Binder side chains at the surface of a DUF2255 family protein

The surface that this binder covers is a patchwork of loops, strand and helix, with aromatic and proline rings set among acidic side chains and arginines. It belongs to the target, a DUF2255 family protein from Actinomycetota. The binder is a helical miniprotein of 63 residues. All structures and changes in binding described here are computed from predicted interfaces, and none is measured.

Target sequence: MSHSWTEAELTKIGGAEELQISSNRRDGTARPCVTIWVVRADNQLYVRSAYGTDNPWFVRATASGRGRIRAGGIERDVAFESAAPDAHSAIDSAYHTKYDRYGPQIVGSVTGRAAAPNTIRLVPLTQN

Starting binder sequence: MSEFEREVARYLDLMKNPKTKEEGLRIQNEFEAFLRKNGVSVFAVNLQGGKEVMDEFERRFLD

Backbone model:
Amino acid sequence: MSHSWTEAELTKIGGAEELQISSNRRDGTARPCVTIWVVRADNQLYVRSAYGTDNPWFVRATASGRGRIRAGGIERDVAFESAAPDAHSAIDSAYHTKYDRYGPQIVGSVTGRAAAPNTIRLVPLTQN
Amino acid sequence: MSEFEREVARYLDLMKNPKTKEEGLRIQNEFEAFLRKNGVSVFAVNLQGGKEVMDEFERRFLD
């Protein structure tokens, strides 16, 4: 309910080539951004850690659970949540549709069974 | 080795030992601009064997 993306946000963020992601430090300040990919699937936004779960941005994001994104001209505070198990097929398809032009080796780093545990669902935070 | 591959190697070398966080962020910005200009994803760095360098850079300068 309070964690729903608007259609404009889904279009602009999900359509952006890249997304800048930042996780919050323990004192609530934001880290410098890391540039990654983003996809829209079933009115949700997802990101994935390429080449495993040990990328520092991913470790930090999962530990803090909160951060900020910038993509498509939009900046938004977000929670970092898991994807539903049944969402991964649609997420895989979205990555292929959006990024297959980069070749199967690169897209393979963010698709398939090995990528499922590397997935974060971006949830917009409700303002007061 | 292609000109692209040589330039990627140069950026990875610069990222190993930035003198300051500000220099590190500047190098990151320049590298990403170079990749975008060449139509290449940020993940191409990992294909060039850059994951260890990039991970250490993230730990030290993007903390």

Every swap is made in the binder. Each mutant is built on and compared with the baseline, the best design up to that point, which is initially the starting binder.

Glutamine in place of Glu58, in helix 4, is strongly disfavored by the calculation. The glutamate rests against target Val34 and Pro56 and hydrogen bonds to the backbone of target Trp57. The mutant cannot be placed reliably, so contacts do not explain the cost of removing this charge.

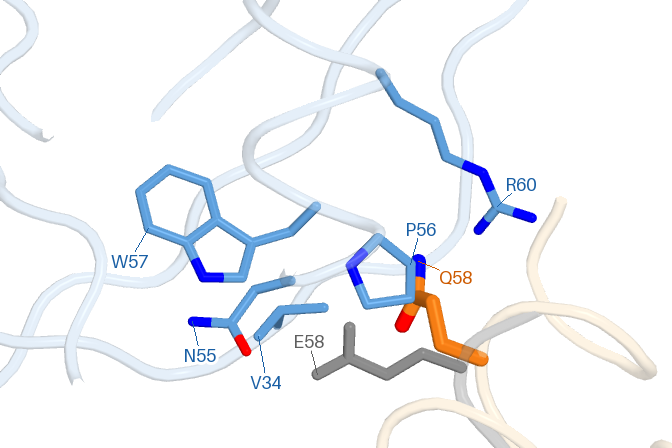
Glutamine (orange) in place of Glu58 (gray), overlaid on the baseline pose, with target Val34, Pro56, Trp57 and Arg60 in blue. These views use one predicted model apiece and draw its polar contacts as dashes; a bond that most other predictions lack is treated as absent in the text.

With arginine in place of Gln28 and glutamine in place of both Phe43 and Glu58, the modelled interface improves greatly. Arg28 reaches from helix 2 to hydrogen bond with the backbone of target Cys33, which the shorter glutamine only grazes. Gln43, in helix 3, keeps contact with target Trp37 but gives up Ala50 and Val110, while Gln58 reproduces the glutamate's contacts. No swap can be credited alone, although the effect of Gln58 evidently depends on its context. All three pass into the baseline.

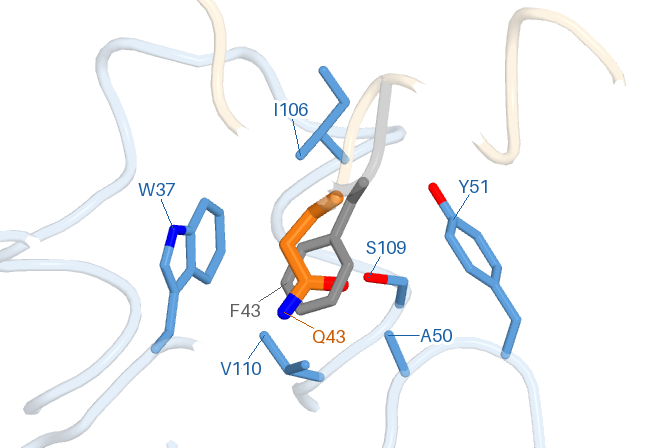
Glutamine in place of Phe43, with target Trp37, Ala50 and Val110.

Glutamate in place of Asp13, aspartate in place of Glu52 and isoleucine in place of Asp55 are together expected to enhance affinity. Positions 13 and 52 make no lasting contact with the target. Ile55, in helix 4, removes a negative charge from beside target Asp54 and lies against target Tyr51 as well as Pro56. Less repulsion and more nonpolar packing plausibly outweigh the loss of binder Lys51's bonds to target Asp54 and Asn55. This mutant becomes the baseline.

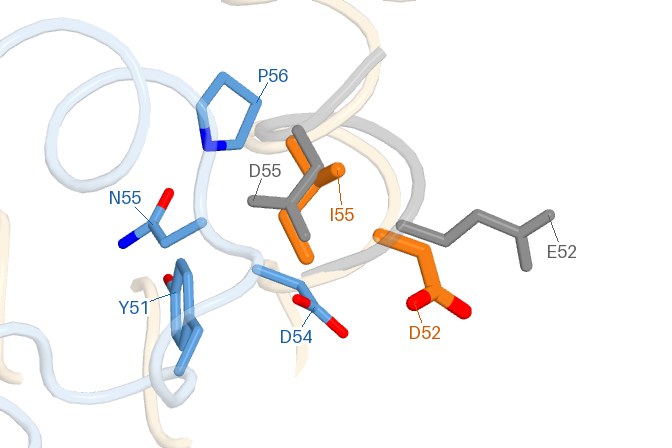
Isoleucine in place of Asp55 and aspartate in place of Glu52, with target Tyr51, Asp54 and Pro56.

For glutamine in place of Glu32, serine in place of Val42 and proline in place of Gln43, the predicted effect is strongly negative. The original residues engage target Thr35, Glu18 and Trp37, and the mutant has no dependable pose. Proline may disturb the start of helix 3, but its effect is not isolated.

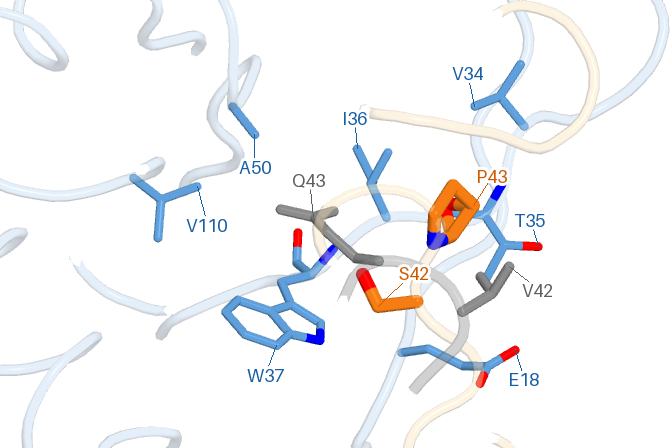
Proline in place of Gln43 and serine in place of Val42, with target Glu18, Thr35 and Trp37.

Glutamine in place of Arg59 leaves predicted binding about the same. The arginine, in helix 4, only brushes target Pro56 and Arg60. Glutamine settles against that proline without evident benefit, and is not kept.

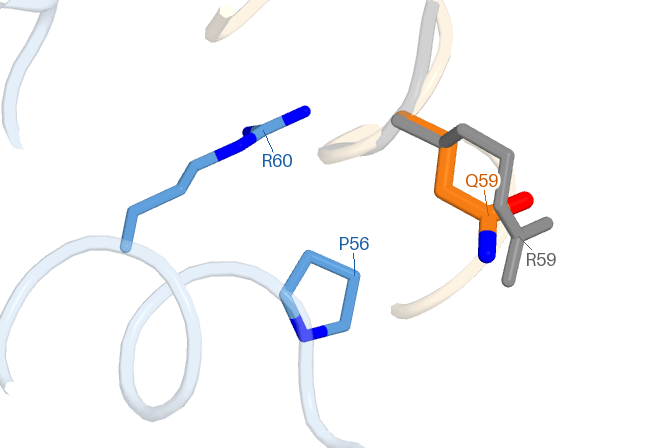
Glutamine in place of Arg59, with target Pro56 and Arg60.

Phenylalanine in place of Gln58 is predicted to weaken binding greatly. The glutamine fits against target Val34, Pro56 and Trp57, hydrogen bonding to Asn55 and the Trp57 backbone. Phenylalanine holds no stable contact, and binder Ile55 also parts from target Pro56. The site probably cannot accept a bulky ring that lacks polar groups.

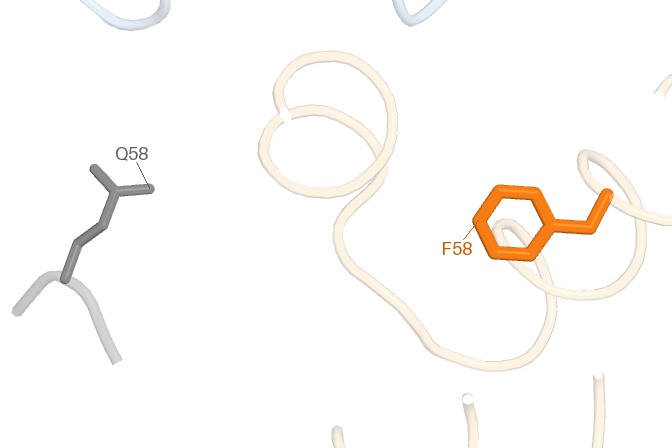
Phenylalanine in place of Gln58, with the baseline binder overlaid on the mutant pose and no target residue near enough to draw.

The modelled interface deteriorates sharply with leucine in place of Met54, arginine in place of Ile55 and methionine in place of Gln58. No reliable arrangement emerges for this helix 4 mutant. Possible causes include the loss of the glutamine's amide and a new charge where isoleucine covers target Tyr51 and Pro56.

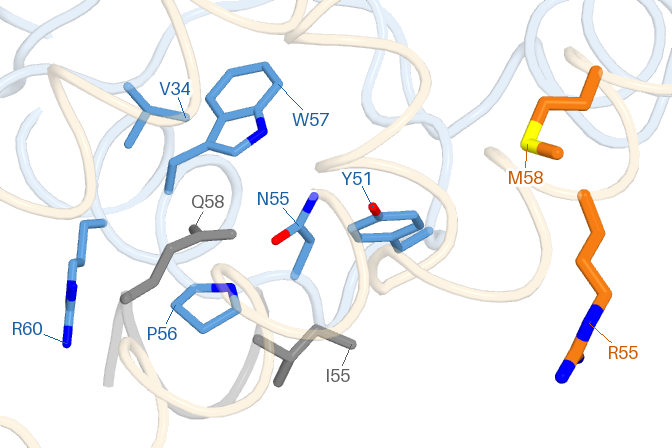
Methionine in place of Gln58 and arginine in place of Ile55, overlaid on the baseline pose, with target Tyr51, Asn55, Pro56 and Trp57.

A mutant with lysine in place of Arg28, tryptophan in place of Glu32 and glutamate in place of Asp63 is expected to reduce affinity substantially. Lys28 loses the hydrogen bond to target Cys33, and Trp32 leans on target Thr35 without bonding to it. The terminal Glu63 lacks the aspartate's salt bridges to target Arg31 and Arg60. These polar losses arrive together and cannot be weighed separately here.

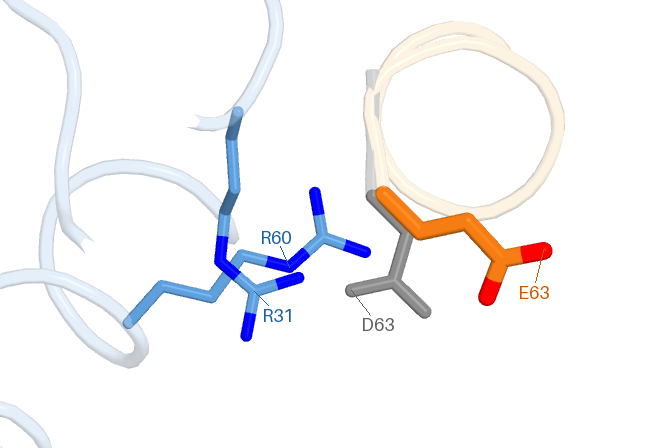
Glutamate in place of Asp63, with target Arg31 and Arg60.

Alanine in place of Lys21, glutamine in place of Lys51 and phenylalanine in place of Gln58 are heavily disfavored by the calculation. Removing Lys21 should ease repulsion from target Arg25, yet the mutant finds no convincing position on the target. Phe58, already damaging alone, is the likeliest cause.

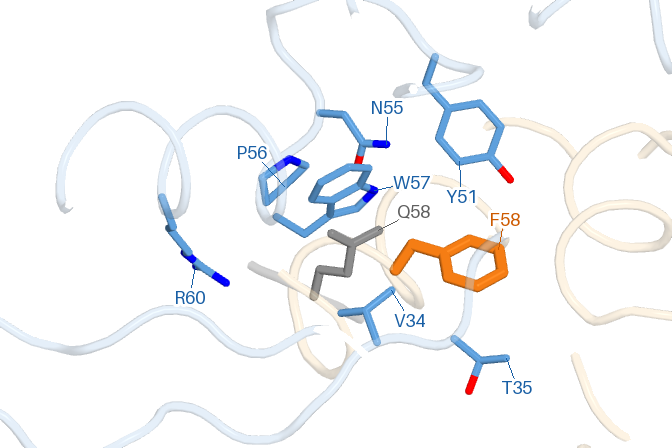
Phenylalanine in place of Gln58, overlaid on the baseline pose, with target Val34, Asn55, Pro56 and Trp57.

With lysine in place of Leu47, tyrosine in place of Gln58 and valine in place of Phe61, the predicted effect is again strongly negative. The pose is too uncertain to interpret. In the baseline, Leu47 sits among target Ala50, Tyr51, Ile106 and Ser109, a largely nonpolar patch that probably suits a charge poorly. Tyrosine also returns a ring to position 58.

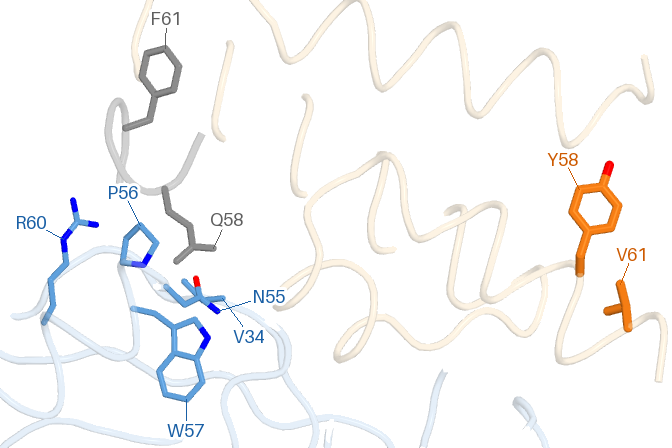
Tyrosine in place of Gln58 and valine in place of Phe61, overlaid on the baseline pose, with target Val34, Pro56 and Trp57.

Glycine in place of Asn46, in helix 3, is predicted to strengthen binding. The asparagine lies against target Tyr51 and bonds to it through its own backbone, whereas glycine scarcely reaches it. Nearby, binder Ser41 gains a hydrogen bond to target Tyr102, and binder Gln43 meets target Ala50. Removing the side chain may let the helix seat more closely. Gly46 joins the baseline.

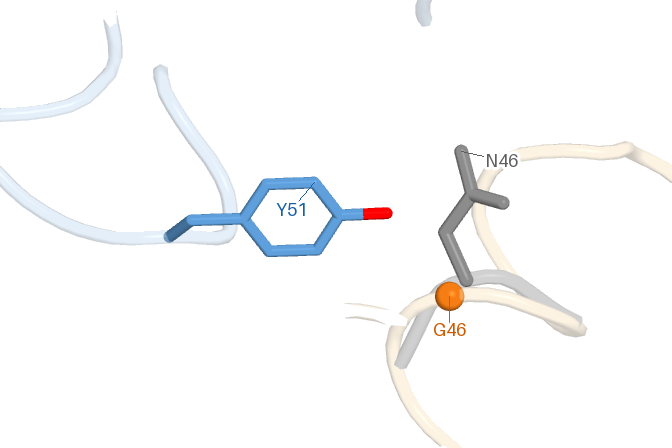
Glycine in place of Asn46, with target Tyr51.

Phenylalanine in place of Leu12, alanine in place of Pro18 and glutamate in place of Met54 make the modelled interface deteriorate markedly. Positions 12 and 18 have no steady partner on the target. Met54 lies on target Tyr51, a contact that glutamate abandons, which suggests that this ring prefers a nonpolar neighbor.

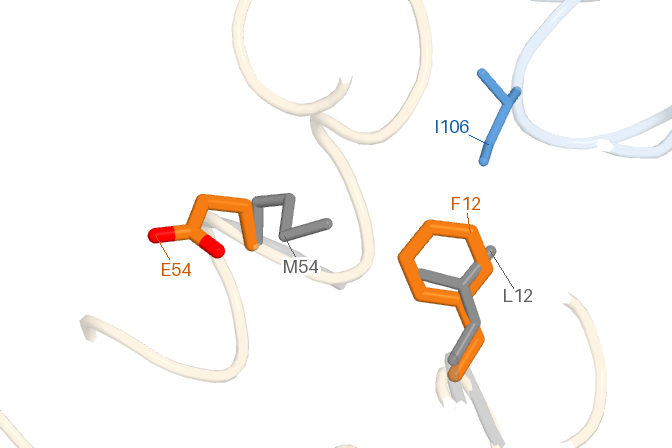
Glutamate in place of Met54 and phenylalanine in place of Leu12, with the baseline binder overlaid on the mutant pose beside target Ile106.

Aspartate in place of Gly39, phenylalanine in place of Ser41 and tryptophan in place of Leu62, all in loops, are expected to reduce affinity greatly. Asp39 remains marginal to the interface, and both new rings touch more of the target. However, Phe41 forfeits the serine's hydrogen bonds to target Glu17, Trp37 and Tyr102, and binder Val42, Ala44 and Leu47 lose some contact. The added bulk may lever helix 3 out of position.

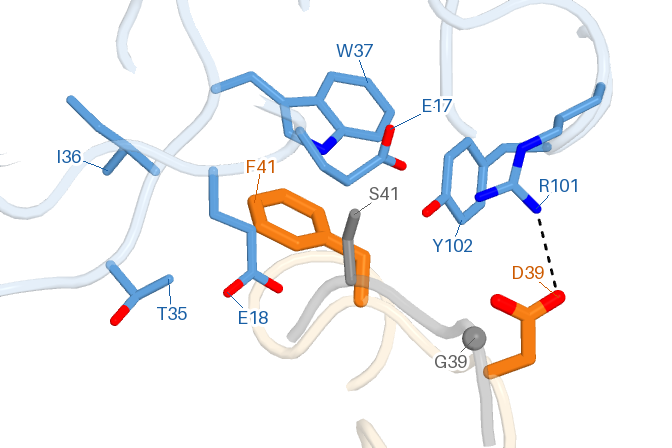
Phenylalanine in place of Ser41 and aspartate in place of Gly39, with target Glu17, Glu18, Trp37 and Tyr102.

Aspartate in place of Glu32 is predicted to weaken binding. Glutamate reaches from helix 2 to hydrogen bond with Thr35 on the target's strand. Aspartate has the same charge but is a carbon shorter and hardly meets that threonine, so reach appears to matter. Binder Ser41 also loses its side-chain bonds to target Glu17 and Tyr102.

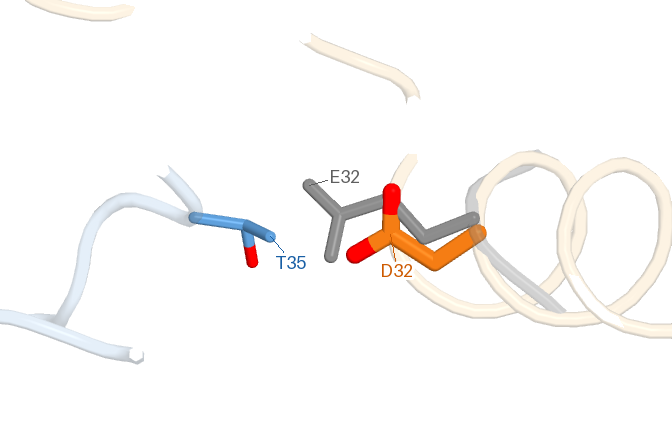
Aspartate in place of Glu32, with target Thr35.

On its own, glutamate in place of Asp63 has an essentially neutral predicted effect and is not retained. The salt bridges to target Arg31 and Arg60 disappear, as do the same Ser41 bonds, so neither set seems essential. By inference, the cost of the earlier mutant containing Glu63 lies more with Lys28 or Trp32.

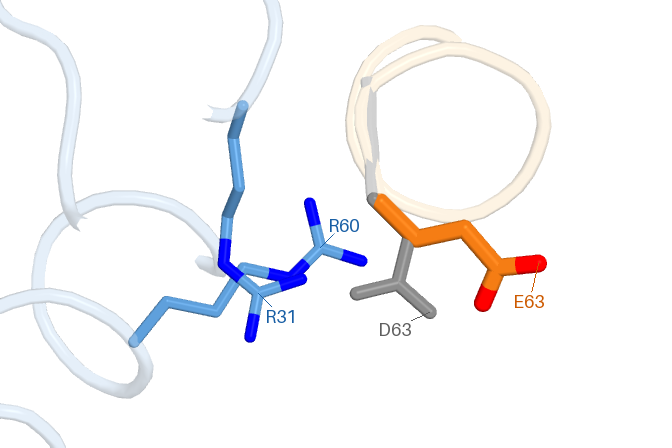
Glutamate in place of Asp63, beside target Arg31 and Arg60.

The calculation strongly disfavors the combination of methionine in place of Arg28, valine in place of Ser41 and tyrosine in place of Ala44. Without a trustworthy pose, the reasons are conjectural. The first two swaps remove hydrogen-bonding groups, and tyrosine may crowd the spot where alanine meets target Tyr102 and Ile106.

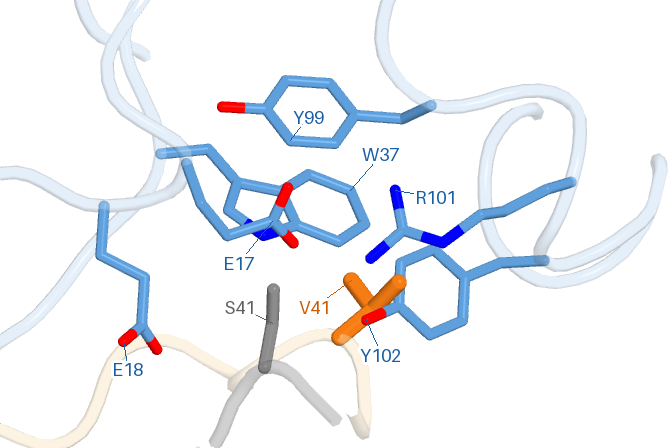
Valine in place of Ser41, overlaid on the baseline pose, with target Glu17, Glu18, Trp37 and Tyr102.

Lysine in place of Arg28, leucine in place of Gln48 and glutamate in place of Gln58 have a negative predicted effect. Here lysine preserves the bond to the backbone of target Cys33, and leucine still touches target Ile106. Glu58 loses the hydrogen bonds to target Asn55 and Trp57, perhaps because a carboxylate cannot donate them as an amide can. That loss is a plausible cause, though not an isolated one.

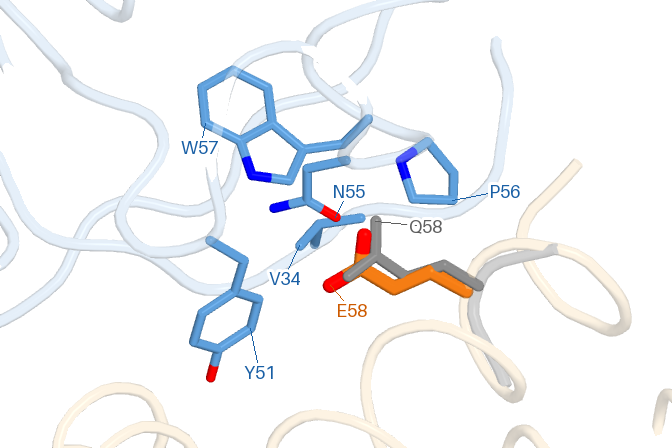
Glutamate in place of Gln58, with target Val34, Asn55, Pro56 and Trp57.

Expected affinity is little changed by glutamate in place of Gln48, and the baseline stands. Either side chain rests on target Ile106, so this helix 3 position appears to tolerate a charge. Binder Ser41 again sheds hydrogen bonds to target Glu17 and Tyr102 at no clear cost.

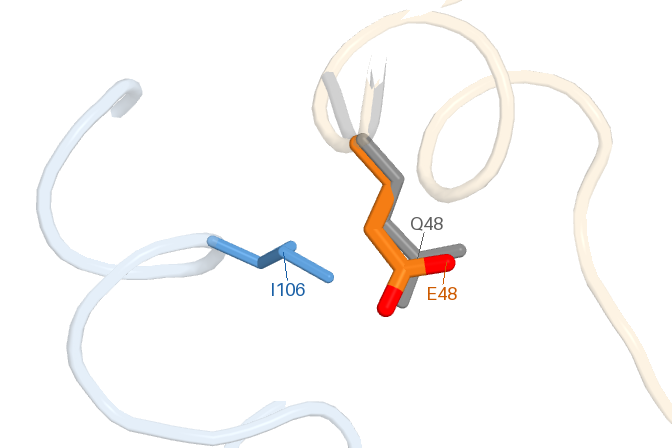
Glutamate in place of Gln48, with target Ile106.

Alanine in place of Pro18, glutamine in place of Asn38 and lysine in place of the binder's Arg60 leave the modelled interface about as good as before. None of these positions engages the target steadily in either design, and the swaps are not adopted.

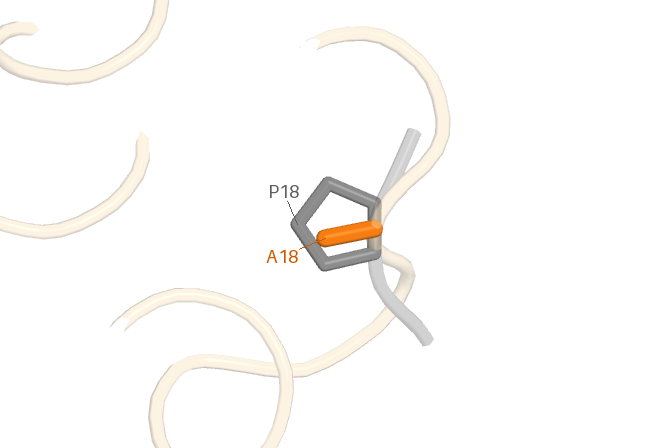
Alanine in place of Pro18, with no target residue near enough to draw.

The best design overall is therefore the baseline established by Gly46, which also carries Glu13, Arg28, Gln43, Asp52, Ile55 and Gln58. Its interface is modelled with confidence, and it is predicted to bind far better than the starting binder.

Final binder sequence: MSEFEREVARYLELMKNPKTKEEGLRIRNEFEAFLRKNGVSVQAVGLQGGKDVMIEFQRRFLD

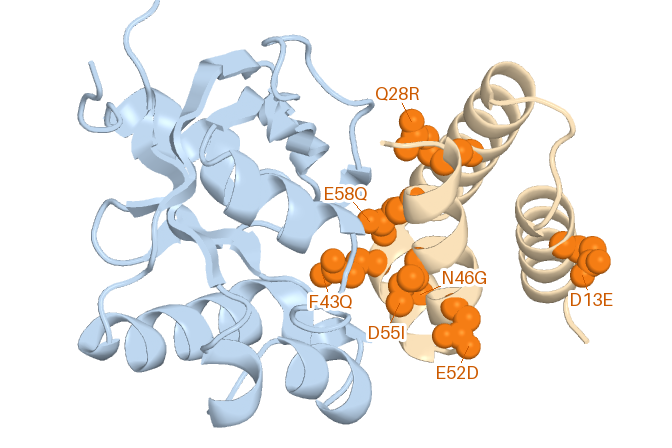
The final complex, with the target pale blue, the binder pale orange and side chains that differ from the start as orange spheres.

Against this target, the predictions favor a binder that combines well-placed polar groups with compact nonpolar packing. Helix 2 is best served by long polar side chains, with Arg28 reaching the backbone of target Cys33 and Glu32 reaching target Thr35. In and around helix 3, the preferred design has small residues, Ser41, Ala44 and Gly46, while Leu47 fills the patch between target Tyr51 and Ile106. On helix 4, nonpolar Met54 and Ile55 cover target Tyr51. Gln58 offers an amide to target Asn55 and Trp57, although it is favored only in designs that also carry the swaps at positions 28 and 43.

The predictions argue most directly against a ring at binder position 58 and a shortened acid at 32. Evidence from combined swaps also discourages bulk at 41 and 44, proline at 43, and charge at 47, 54 and 55. Binder positions 48, 59 and 63 each tolerate the polar swap tested alone. A new contact or a lost salt bridge is thus an unreliable guide by itself, and trimming a side chain can improve the modelled fit.